# Redesigning a minibinder for the BAG domain of bovine BAG5

The target was the BAG domain of BAG family molecular chaperone regulator 5 from Bos taurus.

Target sequence: SVAKINSVMCEVNKTRGTLIALLMGVNNKETCRHLSCVLSGLMADLDALDVCGHTEIRNYRKEVVEDINQLLRYLDLEE

Starting binder: SSNLSPERLRFLVRVAVAALHAPKIIRENPGASREDIVEEALRLMEEDEEELEELLGLTAEELVEIINQMPEEYQQVVLEIAVRLKREERRAAQ

Backbone model:
């Protein structure tokens, strides 16, 4: 579970760089839709994890989920 | 991309200058929240007339490269700087 959350966090970091580039002027509707799709898929991956009974891992997942939600809100501003 | 409007170039320069202030702010204020770091970076950017003027001489690609070369640990701060400035741009257009 921790390994999967780490993998998702790595992908979130990559999407953050792409979002910065979009904000700075490389605006592309196809890229926006792709990024939204990637982030939604990462959210689903996290939601599928069984972390019951592991408070530390559950808190880590929650932090990554909130990071993803924040990126999705920023992406919505580009629309 | 090399032929940006003056408004777009100004936005990119402001993002880049504010981003360049963030590492020193973080180093000097280890307990500061991300929100405080972003606010200070924006304040210092507004006062940094020399850096704003210098970076106006760069292309859009060069400005984006400044951001892309920053360590991963600064990317969230830079993102929030860009978002704040984008929101200001939208409010001014209303």
């Amino acid at each position: 579970s921790v390994a999967k959350i780490n993998s998702v966090m790595c992908e979130v970091n990559k999407t953050r760089g792409t979002l910065i580039a979009l904000l700075m002027g490389v605006n592309n509707k196809e890229t926006c839709r792709h990024l939204s799709c990637v982030l939604s898929g990462l959210m689903a991956d996290l939601d599928a994890l069984d972390v019951c009974g592991h408070t530390e891992i559950r808190n880590y997942r929650k932090e990554v989920v909130e990071d993803i939600n924040q990126l999705l809100r920023y992406l919505d501003l580009e629309e | 991309s090399s032929n940006l409007s003056p408004e777009r170039l100004r936005f990119l320069v402001r993002v880049a200058v504010a981003a360049l202030h963030a590492p020193k702010i973080i180093r000097e204020n280890p307990g500061a929240s991300r929100e405080d770091i972003v606010e200070e970076a924006l304040r210092l950017m507004e006062e940094d007339e020399e850096e704003l003027e210098e970076l106006l001489g760069l292309t859009a690609e060069e400005l984006v490269e400044i951001i892309n070369q920053m360590p991963e640990e600064y990317q969230q701060v830079v993102l929030e700087i860009a978002v704040r400035l984008k929101r200001e741009e939208r409010r001014a257009a209303q």

All structures and outcomes below were computed predictions, and none was confirmed by experiment.

## 1. Q75W and V78W

The starting binder, the first baseline, had no reliable placement on the target, so its contacts were unknown. Two of its helix 5 residues became tryptophan, and predicted affinity decreased. The mutant could not be placed either, leaving the loss unexplained.

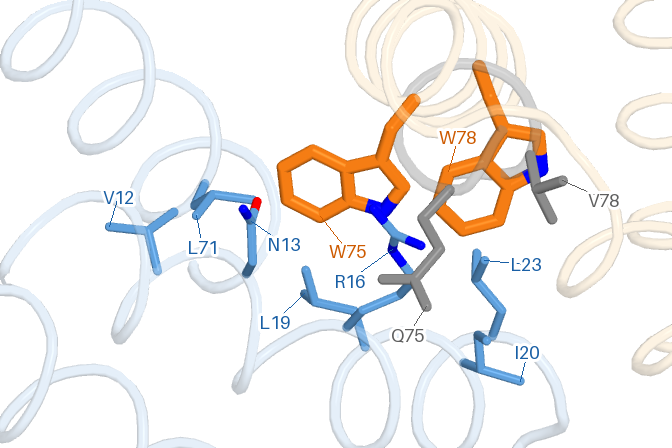
Q75W and V78W near target R16, L19 and I20, with old side chains in gray, new ones in orange and target residues in blue. In every panel, a dashed line is a polar contact in that particular model; the text follows the consensus of the predictions, so the two can differ.

## 2. R8Y, V15Y and L63V

Tyrosines replaced R8 and V15 in the binder's helix 1, while L63 in helix 4 shrank to valine. The combination was computed to be unfavorable. With the binding geometry still uncertain, no contact could be blamed.

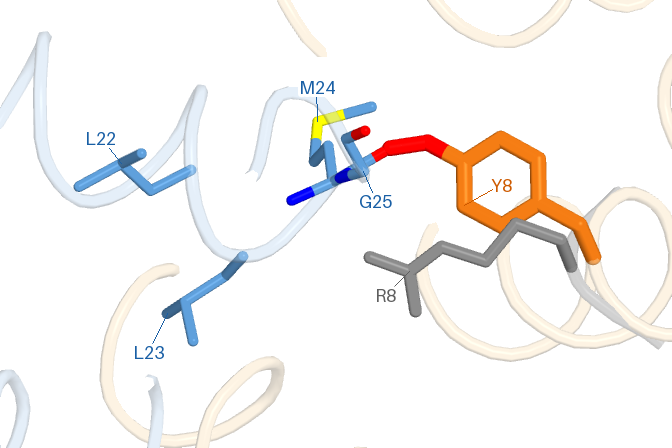
R8Y beside target L23, M24 and G25.

## 3. R8Q, L63K and E72D

This mutant removed a positive charge from helix 1, added one to helix 4 and shortened an acidic loop residue. Predicted affinity hardly moved, and no trustworthy arrangement emerged.

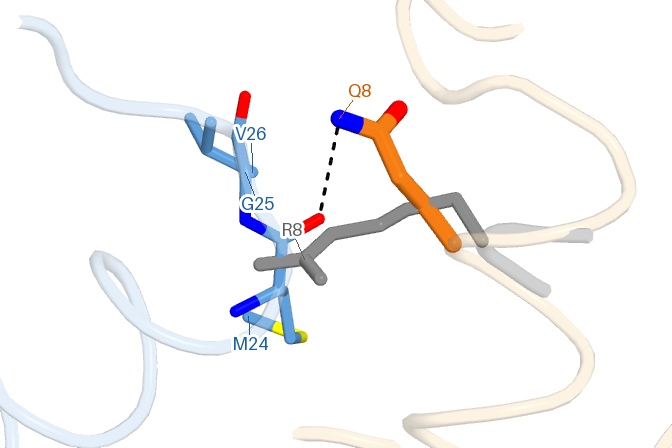
R8Q near target M24, G25 and V26, with the old binder superimposed on the new pose.

## 4. V64W, I67M and E80L

Helix 4 received a bulky tryptophan and a flexible methionine, and helix 5 traded a glutamate for leucine. The mutant underperformed in silico. Extra hydrophobic surface had not been enough to define an interface.

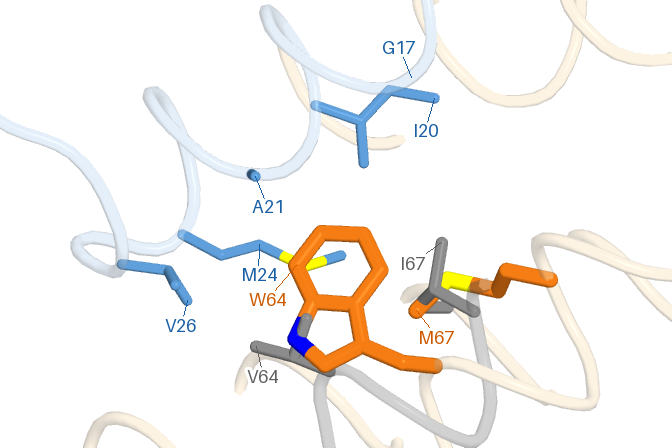
V64W and I67M with target I20, A21, M24 and V26.

## 5. E72G and R90Y

Loop residue E72 became glycine, and R90 in helix 5 became tyrosine. The pair was predicted to diminish binding. Again the model was too uncertain to say why, and the starting sequence remained the baseline.

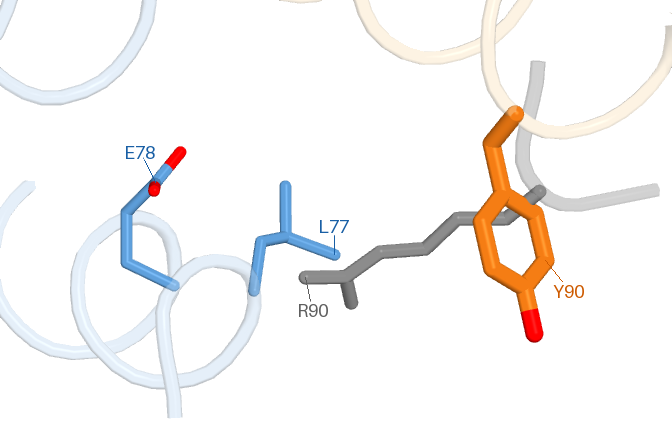
R90Y near target L77 and E78.

## 6. F11Y, L12N and Q76P

Two neighbors in helix 1 became more polar, and Q76 in helix 5 became proline. None of the old residues had assignable contacts. Predicted affinity increased greatly, and this mutant became the baseline.

The binder now adopted a well-defined position. Y11 and N12 both rested against target M24, and N12 also hydrogen-bonded to that residue's backbone. P76 lay against target R16. Asparagine's amide can pair with an exposed backbone group as leucine's side chain cannot, while proline restricts the local backbone and offers a small nonpolar face to arginine's long stem. Either might have helped, but the three replacements arrived together and shared the credit.

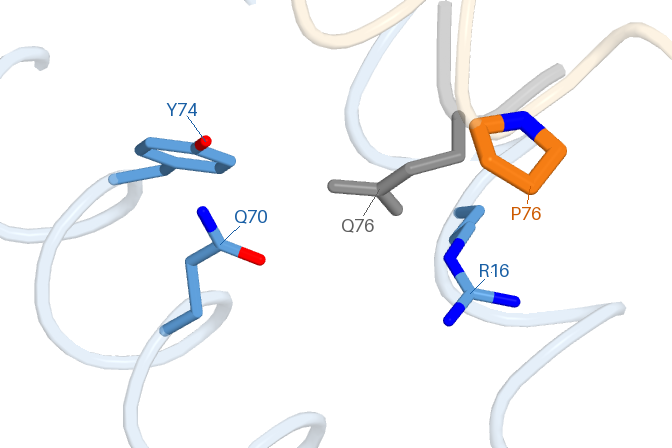
Q76P with target R16, Q70 and Y74.

## 7. N12I and L79M

Isoleucine replaced N12, the hydrogen-bond partner of target M24. Methionine replaced L79, which reached from helix 5 into a patch formed by target R16, L19, I20 and Y74.

Predicted affinity decreased sharply, and the binder lost its defined position. Removing the hydrogen bond, disturbing leucine's fit or both could have been responsible.

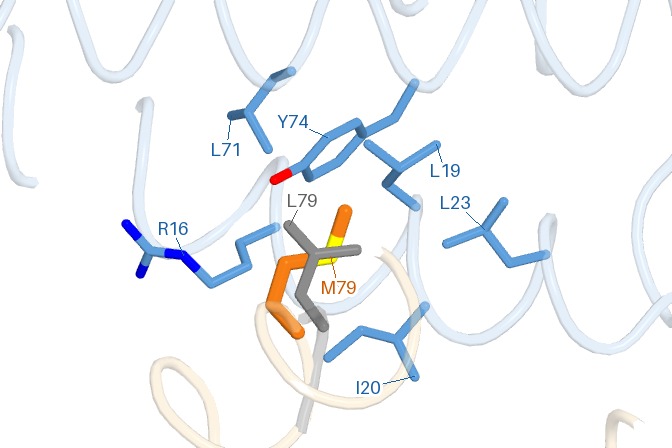
L79M among target R16, L19, I20 and Y74.

## 8. N12M, V64M and R87W

N12 and V64 became methionine, and R87 became tryptophan. N12 had bonded to target M24, V64 had sat against target A21, M24 and V26, and R87 in helix 5 had grazed target Y74 and L77. The set was computed to be strongly unfavorable.

M12 still touched target M24 but made no hydrogen bond, M64 lost target V26, and W87 made only glancing contacts. Binder I67 also slipped off target I20. A new salt bridge from binder R8 to target E78 apparently could not make up for these losses.

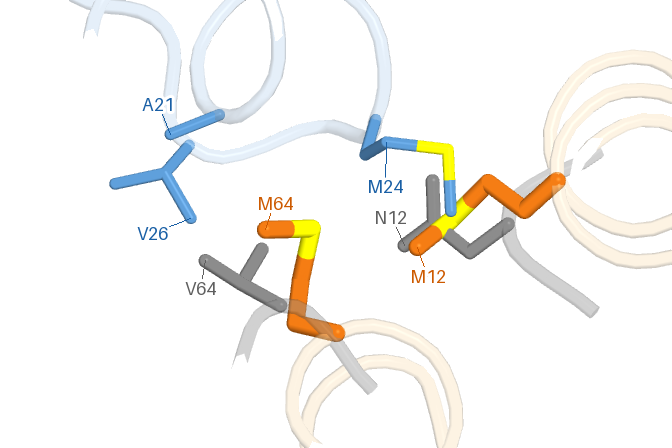
V64M and N12M around target A21, M24 and V26.

## 9. Q75L and P76L

Leucines replaced Q75, which had touched target I20, and P76, which had touched target R16. Predicted binding was essentially unchanged, so the baseline stayed.

Both leucines met target R16, and L75 kept the contact with target I20. This suggested that proline's rigidity was not essential and that another nonpolar side chain could serve there.

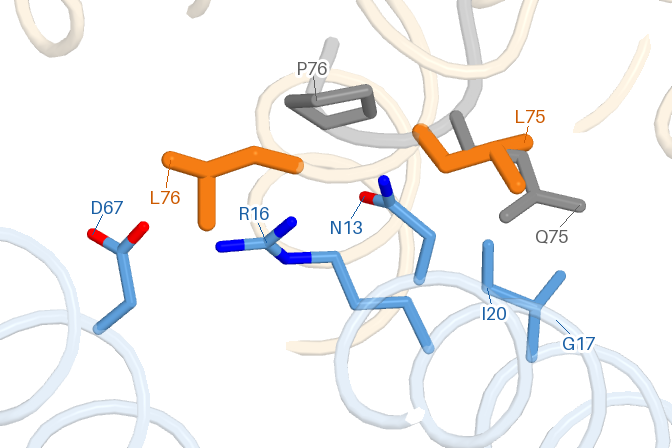
Q75L and P76L beside target R16, G17 and I20.

## 10. N29H and R87I

N29, a loop residue without a lasting target contact, became histidine, and the peripheral R87 became isoleucine. The mutant matched the baseline in silico and was not kept.

Neither new side chain engaged the target consistently. Binder S1 and S2 gained backbone hydrogen bonds to target N27 and G25, while binder R90 lost its bond to target L77, perhaps an even trade.

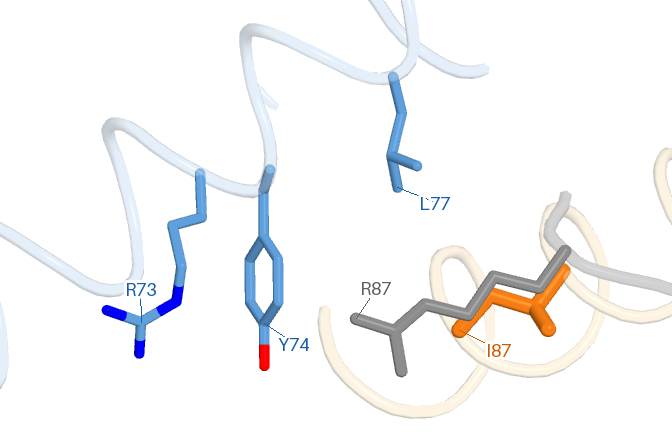
R87I near target R73, Y74 and L77.

## 11. V15T, E61Y and R90T

Threonines replaced V15 and R90, and tyrosine replaced E61 in helix 4. V15 and E61 had only brushed target M24 and V26, respectively, whereas R90 had leaned on target L77 and bonded to its backbone. Predicted affinity held steady, as did the baseline.

T15 and Y61 remained marginal, and T90 had no persistent partner. The contacts of R90 therefore seemed dispensable.

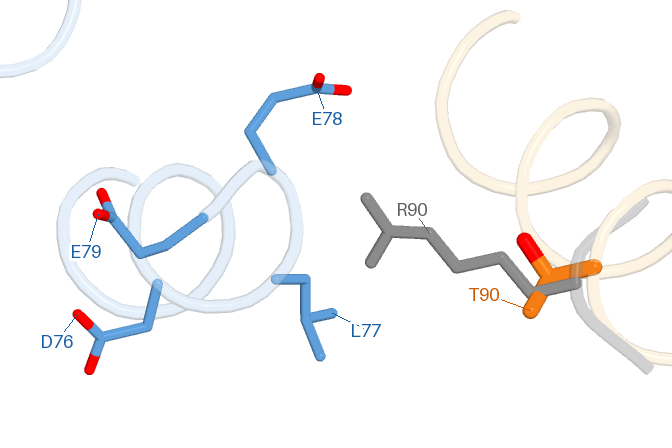
R90T with target D76, L77 and E78.

## 12. L79V and R90W

L79, nestled among target R16, L19, I20 and Y74, shrank to valine, and R90, beside target L77, became tryptophan. The pair was computed to be roughly neutral and was set aside.

V79 lost target L19 but kept its other partners, while W90 only skimmed target L77. New contacts from binder E80 to target Q70 and Y74, and from binder A82 to target L23, may have compensated.

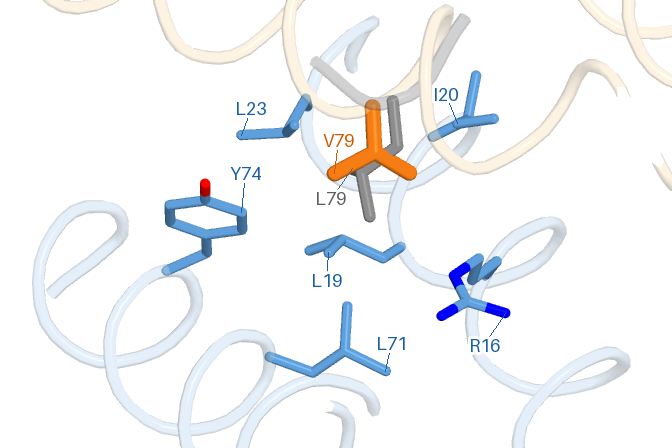
L79V facing target R16, L19, I20 and Y74.

## 13. L20I, E53R and Q75R

Binder L20 in helix 1 became isoleucine, while E53 in helix 3 and Q75 became arginine. Of these, only Q75 had a steady partner, target I20. The mutant outperformed the baseline in silico and took its place.

R75 lay along target N13, R16 and G17 and hydrogen-bonded to the N13 backbone. The backbone of binder E72 also bonded to target N13. Arginine's reach and polar tip plausibly suited this surface, where glycine leaves room for a long side chain. The other replacements stayed off the interface, although effects on the binder's fold could not be excluded.

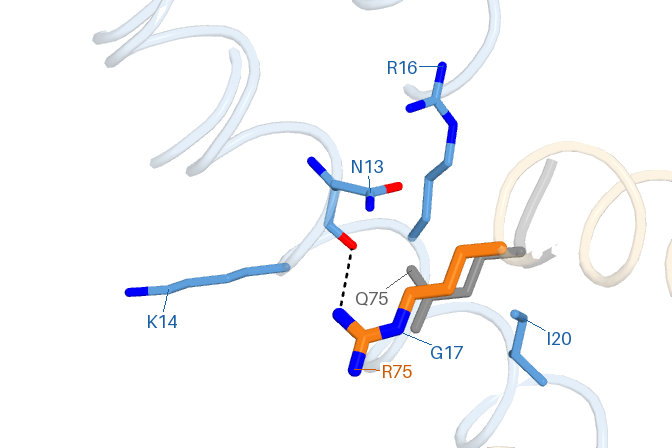
Q75R alongside target N13, R16, G17 and I20.

## 14. N12L, R75T and V83W

N12 and R75, bonded to the backbones of target M24 and N13, became leucine and threonine. V83, which met target Y74 from helix 5, became tryptophan. These replacements were predicted to diminish binding.

Both hydrogen bonds vanished, T75 touched only target R16, and binder V64 lost target A21 and V26. W83 added target L77, and binder R34 formed a salt bridge with target D67, evidently too little in return. Every mutant that made N12 hydrophobic had now fared worse, pointing to a role for its amide, though none changed it alone.

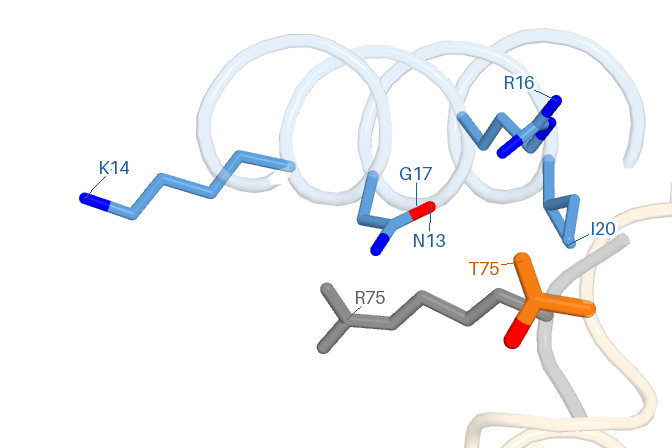
R75T near target N13, R16 and G17.

## 15. Y11F and V78Y

Y11, resting on target M24, reverted to phenylalanine, and V78, resting on target I20, became tyrosine. Predicted affinity increased slightly, and both replacements were carried forward.

F11 kept the contact with target M24, so the hydroxyl appeared unnecessary. Y78 only grazed target I20, while binder E61 settled against target V26. These shifts did not clearly explain the small gain.

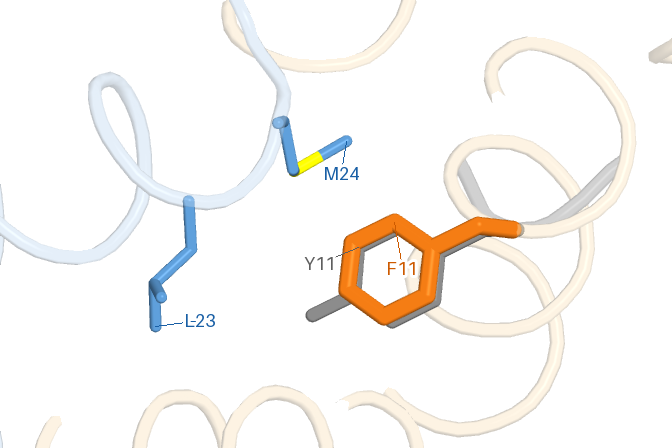
Y11F beside target L23 and M24.

## 16. R75F, R87I and R90L

Three arginines in helix 5 became hydrophobic. R75 and R90 had bonded to the backbones of target N13 and L77, and R87 had hovered near target Y74 and L77. Predicted affinity stayed about level, and the baseline was retained.

Both bonds disappeared, but F75 covered target R16 and G17, I87 met target L77, and L90 brushed it. Nonpolar contact may have offset the lost polar interactions.

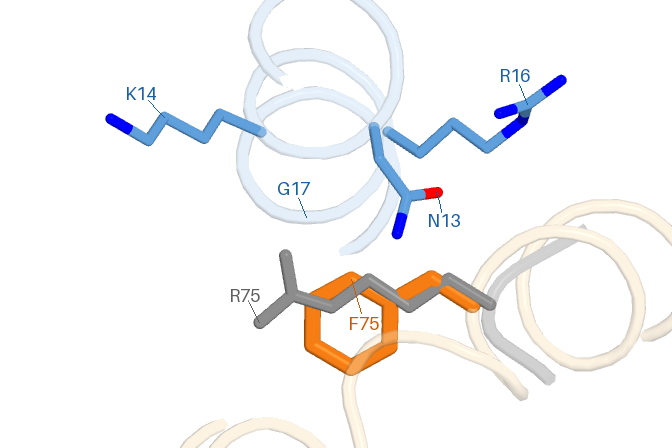
R75F with target N13, R16 and G17.

## 17. S2P, R75L and A82V

Proline replaced S2, a loop residue with no stable target contact. Leucine replaced R75 beside target N13, R16 and G17, and valine replaced A82, which had scarcely reached target L23 from helix 5. The mutant tied with the baseline in silico and was not adopted.

P2 stayed uninvolved, and L75 kept target R16 and G17 but lost the hydrogen bond. The larger V82 pressed against target I20 and L23, possibly balancing that loss.

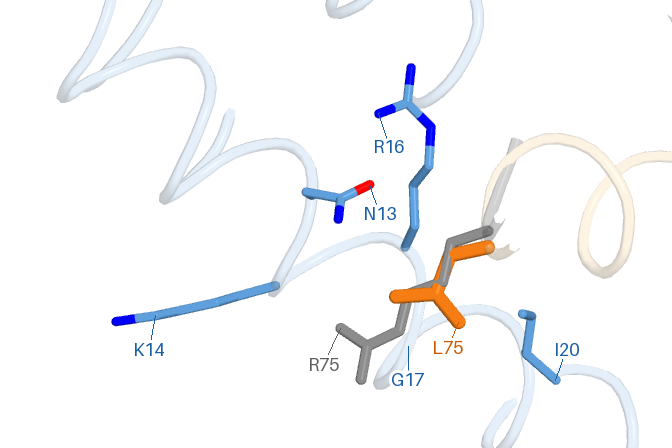
R75L near target N13, R16, G17 and I20.

## What the predictions favored

Mutant 15 was the best design and far outperformed the start in silico. It carried L12N, L20I, E53R, Q75R, Q76P and V78Y.

Final binder: SSNLSPERLRFNVRVAVAAIHAPKIIRENPGASREDIVEEALRLMEEDEEELRELLGLTAEELVEIINQMPEEYRPVYLEIAVRLKREERRAAQ

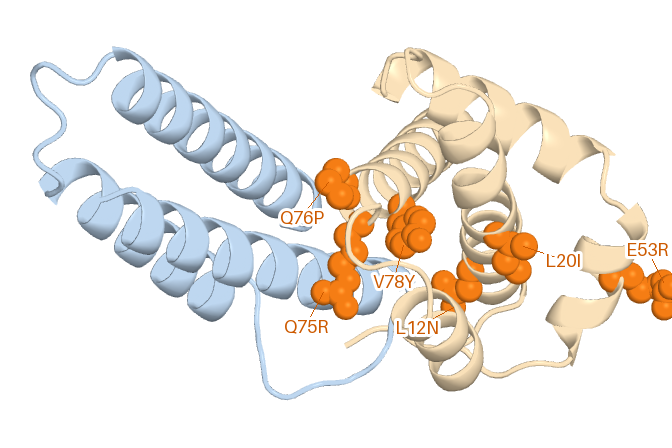
The final complex, with the target in pale blue, the binder in pale orange and side chains that differ from the start as orange spheres.

The modelled interface centered on two target regions. Around target M24, the predictions favored nonpolar contact from binder F11, V15, V64 and I67, with R8 and N12 bonding to the target backbone. Asparagine at position 12 was the most consistent preference, although it was never tested in isolation.

Across target R16, L19, I20 and Y74, they favored compact nonpolar side chains from helix 5, with L79 in the middle and P76 and V83 on either side. Binder position 75 suited arginine, though phenylalanine and leucine were tolerated alongside other replacements. Positions 87 and 90, at the rim, accepted varied chemistry.

The predictions argued against combinations that put a hydrophobic residue at position 12, and suggested caution with larger residues at 64 or methionine at 79. Overall, they favored a snug nonpolar fit backed by a hydrogen bond to the target's M24 backbone over added bulk or new salt bridges elsewhere.